# Designing a minibinder for a Deinococcus organomercurial lyase

The target is an organomercurial lyase from Deinococcus, or possibly one domain of it, and the binder is a helical protein of 70 residues.

Target sequence: MTTATSLPTELLKALGTDGTLTRTRLLQEAVSFTPTRHRVSTASGSVFYTHCTLDTLLLPLVLNEDVHVETTPPNTVRPIILDIQSGQVSGPEGTVISVPVRVDTGPVQQRFCPYSNAFVDREAYDAWAAQSPVSTQGLSLEDAQGWAVALVSQLTPESDDQDTSLGCC

Starting binder: NRKLSASEFLEMQVAMGAYAKENGIVSEELKRVMEKYGISEEILEKVRKFMKKNGLTFAAFKKFYKKYLQ

Computed backbone of the complex, before any changes:
Amino acid sequence: MTTATSLPTELLKALGTDGTLTRTRLLQEAVSFTPTRHRVSTASGSVFYTHCTLDTLLLPLVLNEDVHVETTPPNTVRPIILDIQSGQVSGPEGTVISVPVRVDTGPVQQRFCPYSNAFVDREAYDAWAAQSPVSTQGLSLEDAQGWAVALVSQLTPESDDQDTSLGCC
Amino acid sequence: NRKLSASEFLEMQVAMGAYAKENGIVSEELKRVMEKYGISEEILEKVRKFMKKNGLTFAAFKKFYKKYLQ
């Protein structure tokens, strides 16, 4: 089984080209064109939806911007509120973030993203995991943040012609 | 013209890309983006045609932006 510390590298390789991944590419993979259970509001006033809860932790690190997150557990209607300020996540005590134990072959949005969710506590996570067709592990907010930092630390710098600021002028 | 932050550019790309993908469905989010950035309905028709021809990719949208919006 892949450990939590090696999993960010495996996901990066699955999303990347020739084993590398840029900030721009990660943003494109993380952000959904349509509403999802995972809503991110940035300090600058932008709103994004992501494919999974882990993406909501990745986005502020890549954008270098504070965010407010509303991430709704599967089969529920009440969002869990997270705030990421200066790269530090806060949220309800006892929050558990699920992460698949490995990166399976196939499209990440089908094989990985549906199984990375937030739950109000360990009991809620355990109940969901018992029904999950994909083996997962449950991380604390602190460990999930460490996971996100580990992935972002491995991103390849943009070239001089690649616009990490996405400038228009 | 002020320089857009990475999040602002992504916001515009996502809203206009969704429009091009959905073949002309104008969402509430797209309306907000149009008002925020001064995007006309003429520009929406151009992005739809451009992205359909060049692909729904970040690189294609960046080319579109430089050509029509800077």

The target site spans a helical patch around Leu27 and Gln28, a loop carrying Phe33, a strand from Gly45 to Phe48, and the tail around Leu166. Every structure and outcome here is computed, and none is measured. Each variant mutates the current lead, initially the starting binder, and is compared with it.

## Helix 1 against the strand and the Phe33 loop

Q: Does S7M compromise predicted binding?

A: Yes, it does. Binder Ser7 hydrogen-bonds to target Ser44 and Glu65 and packs against Phe48 and Leu63. With methionine, no reliable pose emerges, perhaps because its longer side chain cannot replace the hydroxyl's bonds.

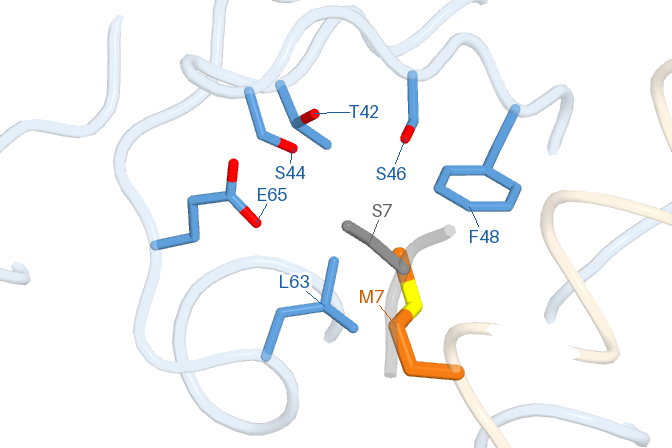
S7M near target Ser44, Phe48, Leu63 and Glu65, with the old side chain gray, the new one orange and target residues blue. Only one of the repeated predictions is pictured each time, with dashes for its possible hydrogen bonds; the description keeps to bonds found in a majority of the models.

Q: Is the predicted effect of Q13L on affinity enhancing, neutral or detrimental?

A: Enhancing, and this variant becomes the current lead. Glutamine and leucine both only graze target Phe33, so direct contact explains little. Elsewhere, the backbone of binder Phe58 gains a hydrogen bond to target Gln28.

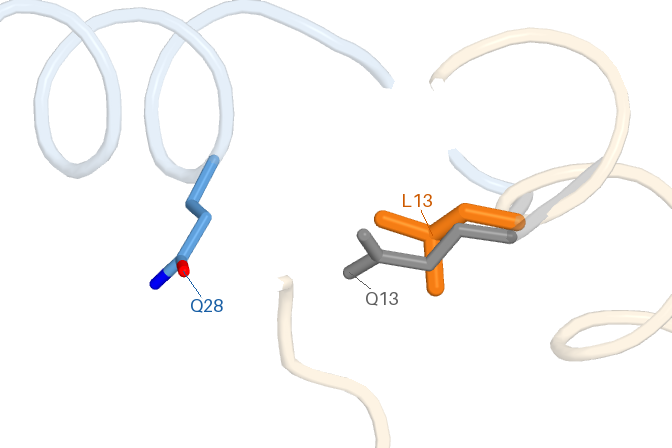
Q13L, shown with target Gln28.

Q: Could you tell me whether E11S loses or gains predicted affinity?

A: It loses a great deal. Binder Glu11 hydrogen-bonds to target Ser46 and the Val47 backbone, and packs on Ser46 and Phe48. The serine variant has no dependable pose, probably because serine is too short to reach the strand.

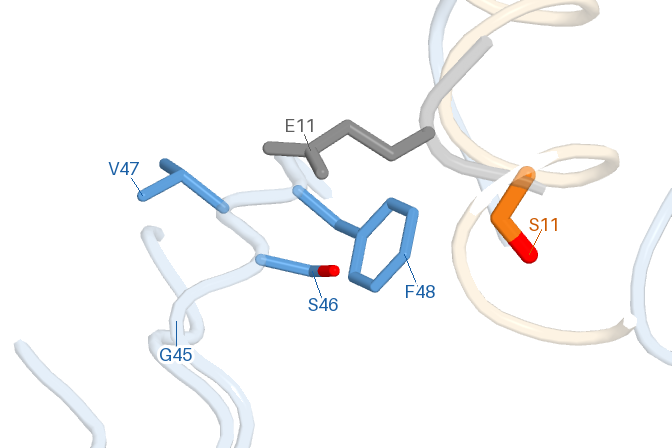
E11S laid onto the earlier design's pose, beside target Ser46, Val47 and Phe48.

Q: Is modelled binding compromised by S7H?

A: Yes. Histidine keeps the contacts with target Phe48, Leu63 and Glu65 but loses the Ser44 bond, and the pose shifts. Binder Val14 moves from target Phe33 to Phe48, and the Phe58 bond to target Gln28 disappears. New contacts from binder Lys21 and Arg32 do not compensate. Like methionine, histidine may be too large here.

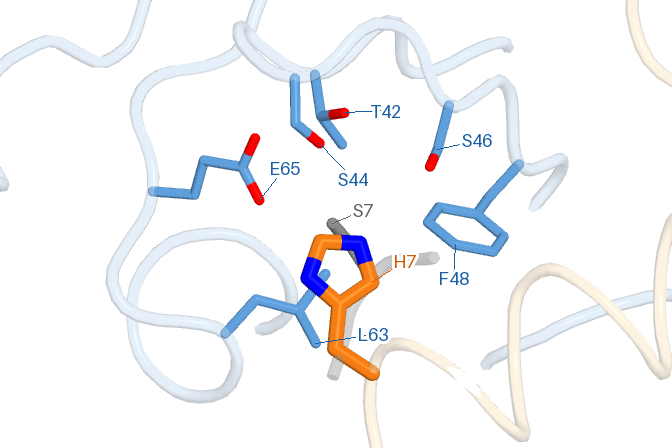
S7H among target Ser44, Phe48, Leu63 and Glu65.

Q: How would you classify the predicted effect of L13K?

A: Strongly detrimental. Binder Leu13 only brushes target Phe33, yet lysine leaves the complex without a credible pose. A charge may be poorly tolerated beside this hydrophobic patch.

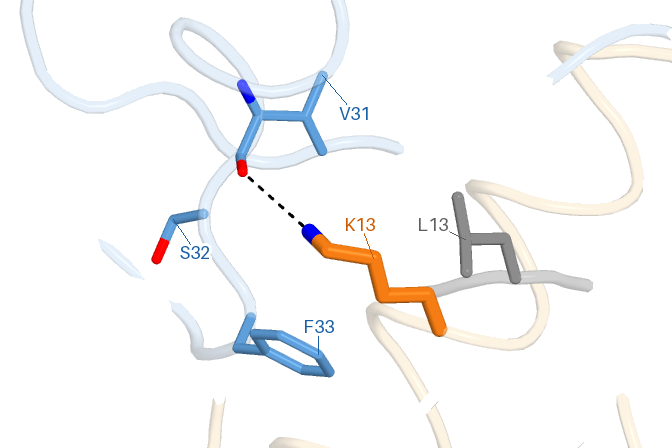
L13K near target Val31, Ser32 and Phe33.

## The binder loop beside Phe33

Q: Does L56K lose or gain predicted affinity against the current lead?

A: It loses affinity. Binder Leu56 packs against target Phe33, whereas lysine makes no lasting contact. The nearby bond from binder Phe58 to target Gln28 also goes. A flexible, charged side chain seems a poor substitute for leucine against this ring.

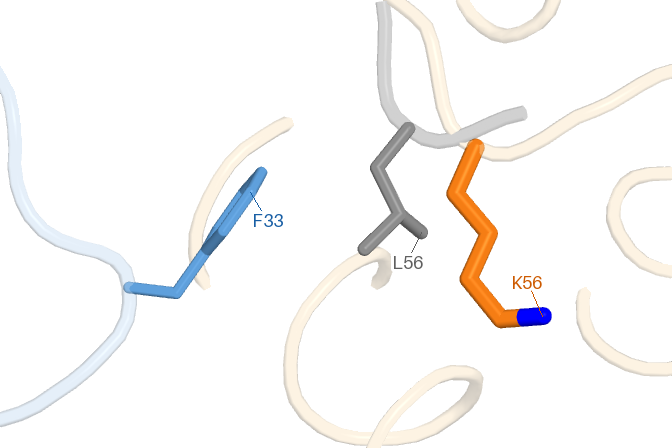
L56K beside target Phe33.

Q: Is L56Y expected to compromise binding?

A: Yes. Tyrosine only skims target Phe33, the Gln28 bond is again lost, and binder Ser7 stops packing on target Leu63. Position 56 appears to need leucine's shape as well as its nonpolar character.

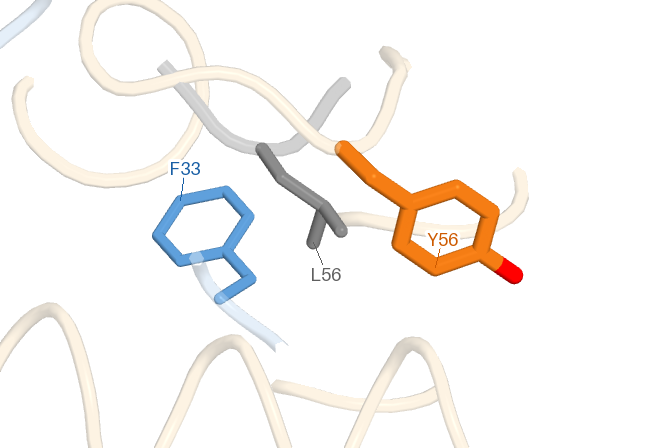
L56Y beside target Phe33, with the old binder laid onto the new pose.

## Helices 1 and 2 along the strand and hydrophobic surface

Q: Is K36T enhancing, neutral or detrimental to predicted affinity?

A: Detrimental, by a wide margin. Binder Lys36, in helix 2, hydrogen-bonds to the backbone of target Gly45. Threonine yields no trustworthy pose. It likely cannot span that gap, and its branched side chain may also unsettle the helix.

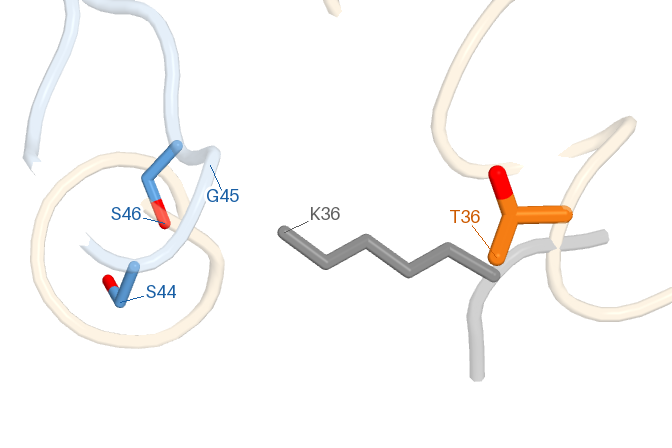
K36T laid onto the earlier design's pose, near target Ser44, Gly45 and Ser46.

Q: Please tell me, does E8F lose or gain modelled affinity?

A: It loses affinity. Binder Glu8 lies at the edge of target Ser46, and phenylalanine finds no stable partner. The ring may simply be left exposed beside a polar surface.

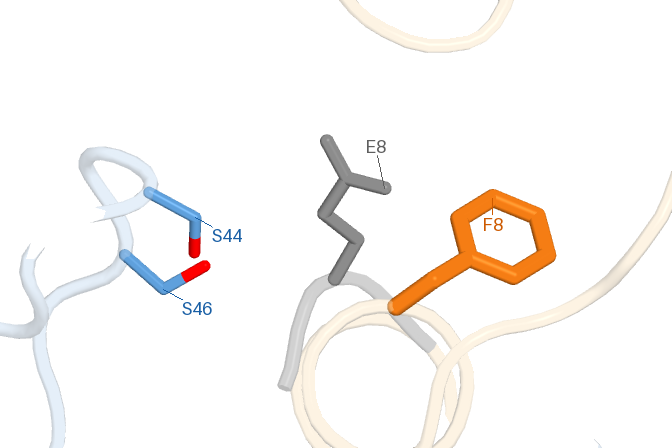
E8F near target Ser44 and Ser46.

Q: Does A18V compromise predicted binding?

A: It does. Alanine and valine both pack on target Phe33, and binder Leu10 even gains contact with target Val31. The contacts do not explain the loss, though valine generally suits helices less well than alanine.

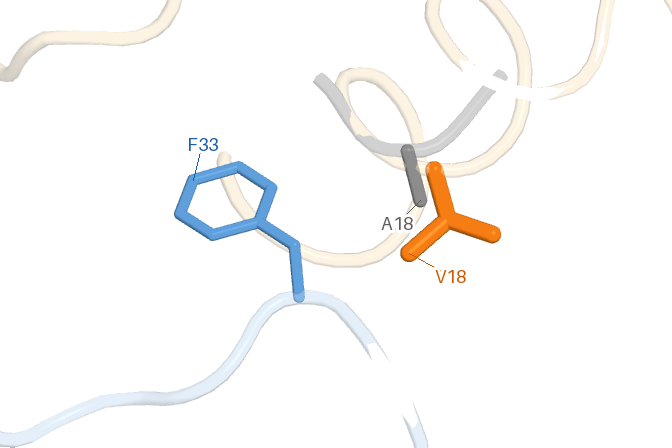
A18V beside target Phe33.

Q: Which describes the computed effect of E8W: enhancing, neutral or detrimental?

A: Detrimental. Tryptophan loses glutamate's light touch on target Ser46 and holds no contact of its own. Binder Ser7 gains a bond to Ser46 but stops packing on target Phe48 and Leu63. Neither aromatic seems to find a pocket from position 8.

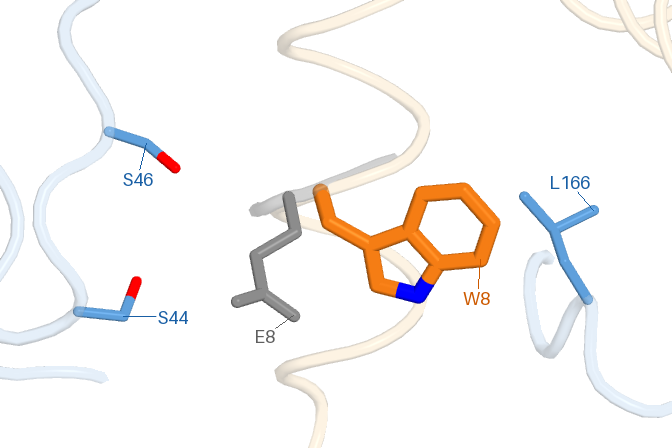
E8W with target Ser44, Ser46 and Leu166.

Q: Would L10F be expected to lose or gain affinity?

A: To lose it. Binder Leu10 packs on target Phe48, and phenylalanine keeps that contact while adding Leu27. The extra contact does not help, possibly because the rigid ring fits less comfortably.

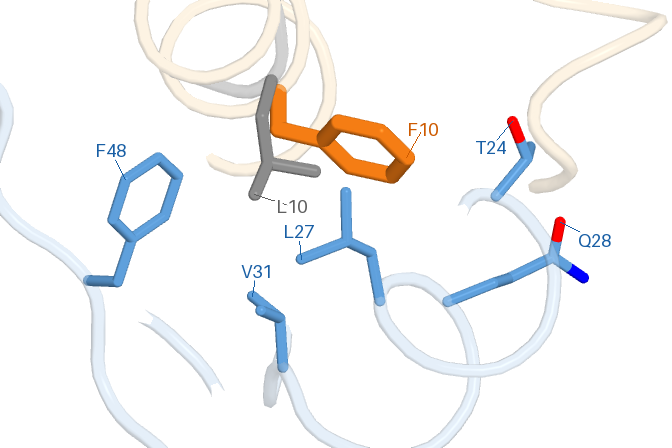
L10F among target Leu27, Val31 and Phe48.

Q: Is predicted binding compromised by A6L?

A: No, it is strengthened, and this variant becomes the current lead, keeping Leu13. Binder Ala6 hardly reaches target Leu63 and Leu166, while leucine packs against Leu27, Leu63 and Thr164, plausibly filling vacant hydrophobic space. The pose shifts: binder Val14 gains contact with target Phe48, while binder Ser7 loses its packing on Phe48 and Leu63.

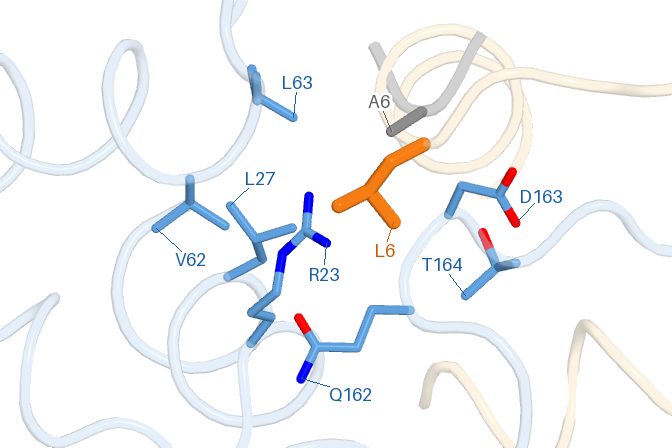
A6L among target Leu27, Leu63 and Thr164.

Q: How does L13Y classify for predicted affinity?

A: Enhancing, so the variant with Leu6 and Tyr13 becomes the current lead. Tyrosine packs on target Phe33, which leucine only grazes, suggesting that an uncharged ring suits this aromatic neighbour. Binder Ser7 also bonds to target Ser44 and regains its packing on Phe48 and Leu63.

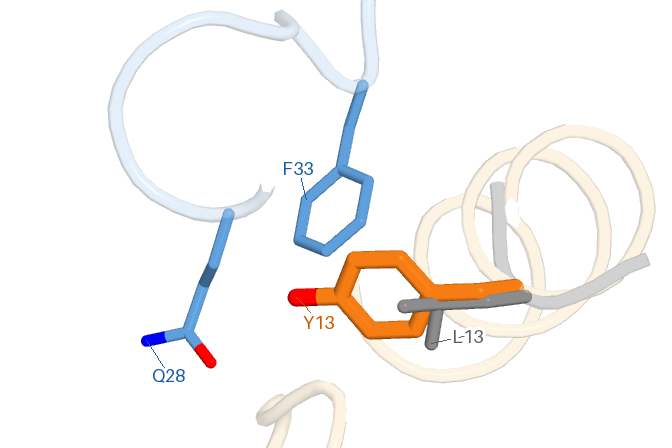
L13Y with target Gln28 and Phe33.

## The rim at the strand and the target's tail

Q: Could you say whether R32Q loses or gains predicted affinity?

A: Neither, so the current lead stays. Binder Arg32, in helix 2, has only a glancing contact with target Gly45, and glutamine has no persistent one. Binder Lys62 and Tyr65 lose their packing on target Leu166, at no evident cost.

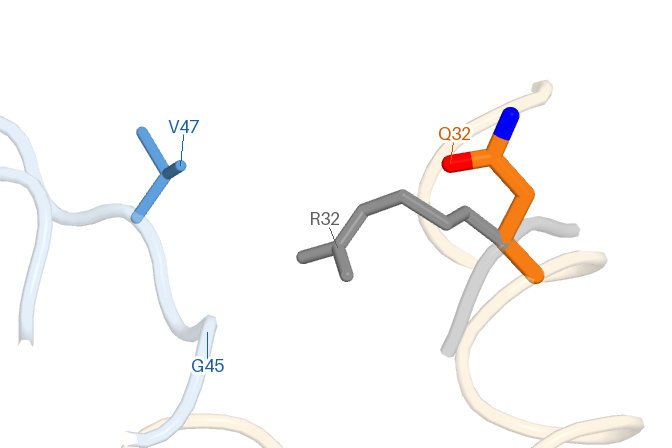
R32Q near target Gly45 and Val47.

Q: Does E29Y compromise modelled binding?

A: No, binding is about the same, and the mutation is not kept. Binder Glu29 scarcely meets target Val47, whereas tyrosine packs on it and hydrogen-bonds to its backbone. Why these contacts bring no gain is unclear.

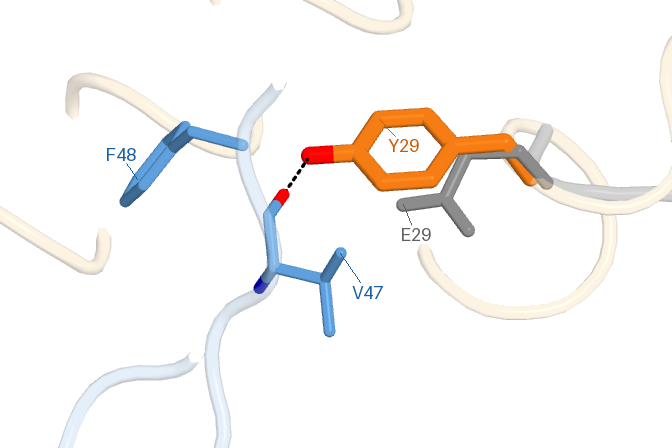
E29Y beside target Val47 and Phe48.

Q: Is L4I predicted to be enhancing, neutral or detrimental?

A: Neutral, and the current lead stands. Binder Leu4, in a loop, brushes target Gly167 and Cys168, and isoleucine brushes Ser165 and Cys168. Such loose contact probably cannot distinguish similar side chains.

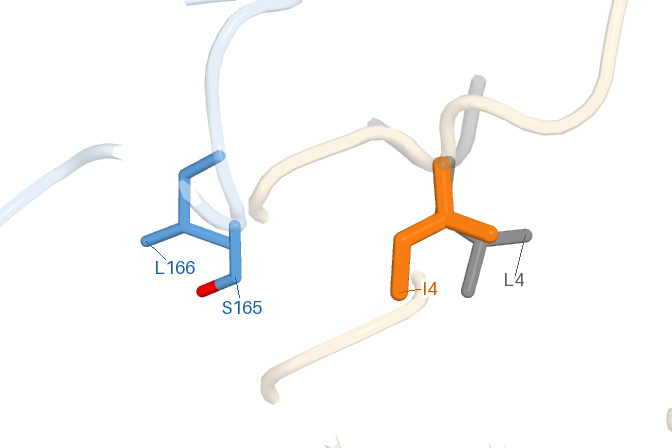
L4I near target Ser165 and Leu166.

## The whole interface

The best design carries A6L+Q13Y, with position 13 reached by way of leucine. Its predicted binding is far better than that of the starting binder, and its interface is modelled with confidence.

Final binder: NRKLSLSEFLEMYVAMGAYAKENGIVSEELKRVMEKYGISEEILEKVRKFMKKNGLTFAAFKKFYKKYLQ

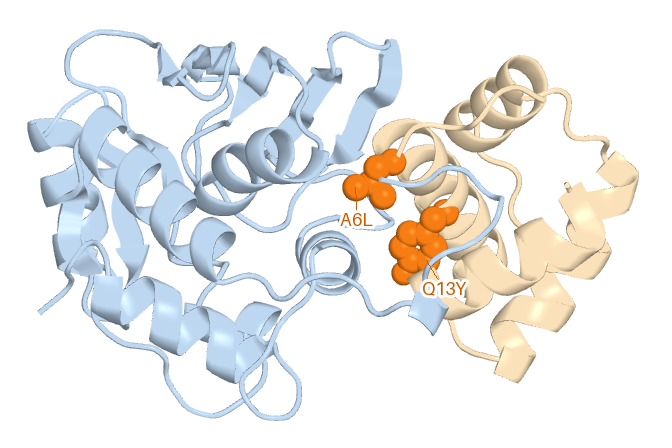
The final complex, with the target pale blue, the binder pale orange and the side chains that differ from the start as orange spheres.

Q: What does this target want from a binder?

A: The predictions favor a helix 1 with both hydrophobic and polar contacts. Leucines at binder positions 6 and 10 cover target Leu27, Val31, Phe48 and Leu63. A small hydroxyl at position 7 bonds to target Ser44 and Glu65, and a long glutamate at 11 reaches target Ser46. Lysine at 36 is also worth keeping, although its bond to target Gly45 is not a steady feature of the final model.

Around target Phe33, the predictions favor tyrosine at binder position 13, alanine at 18 and leucine at 56. Binder Phe58 sits against target Thr24 and Gln28, and binder Phe9, Lys62 and Tyr65 meet target Leu166, though these positions are not tested by mutation. Binder positions 4, 29 and 32 tolerate the substitutions tried.

The predictions argue against shortening binder residues 11 or 36, enlarging 7, 10 or 18, placing lysine at 13 or 56, and putting aromatics at 8 or 56. An added contact alone does not ensure better predicted binding.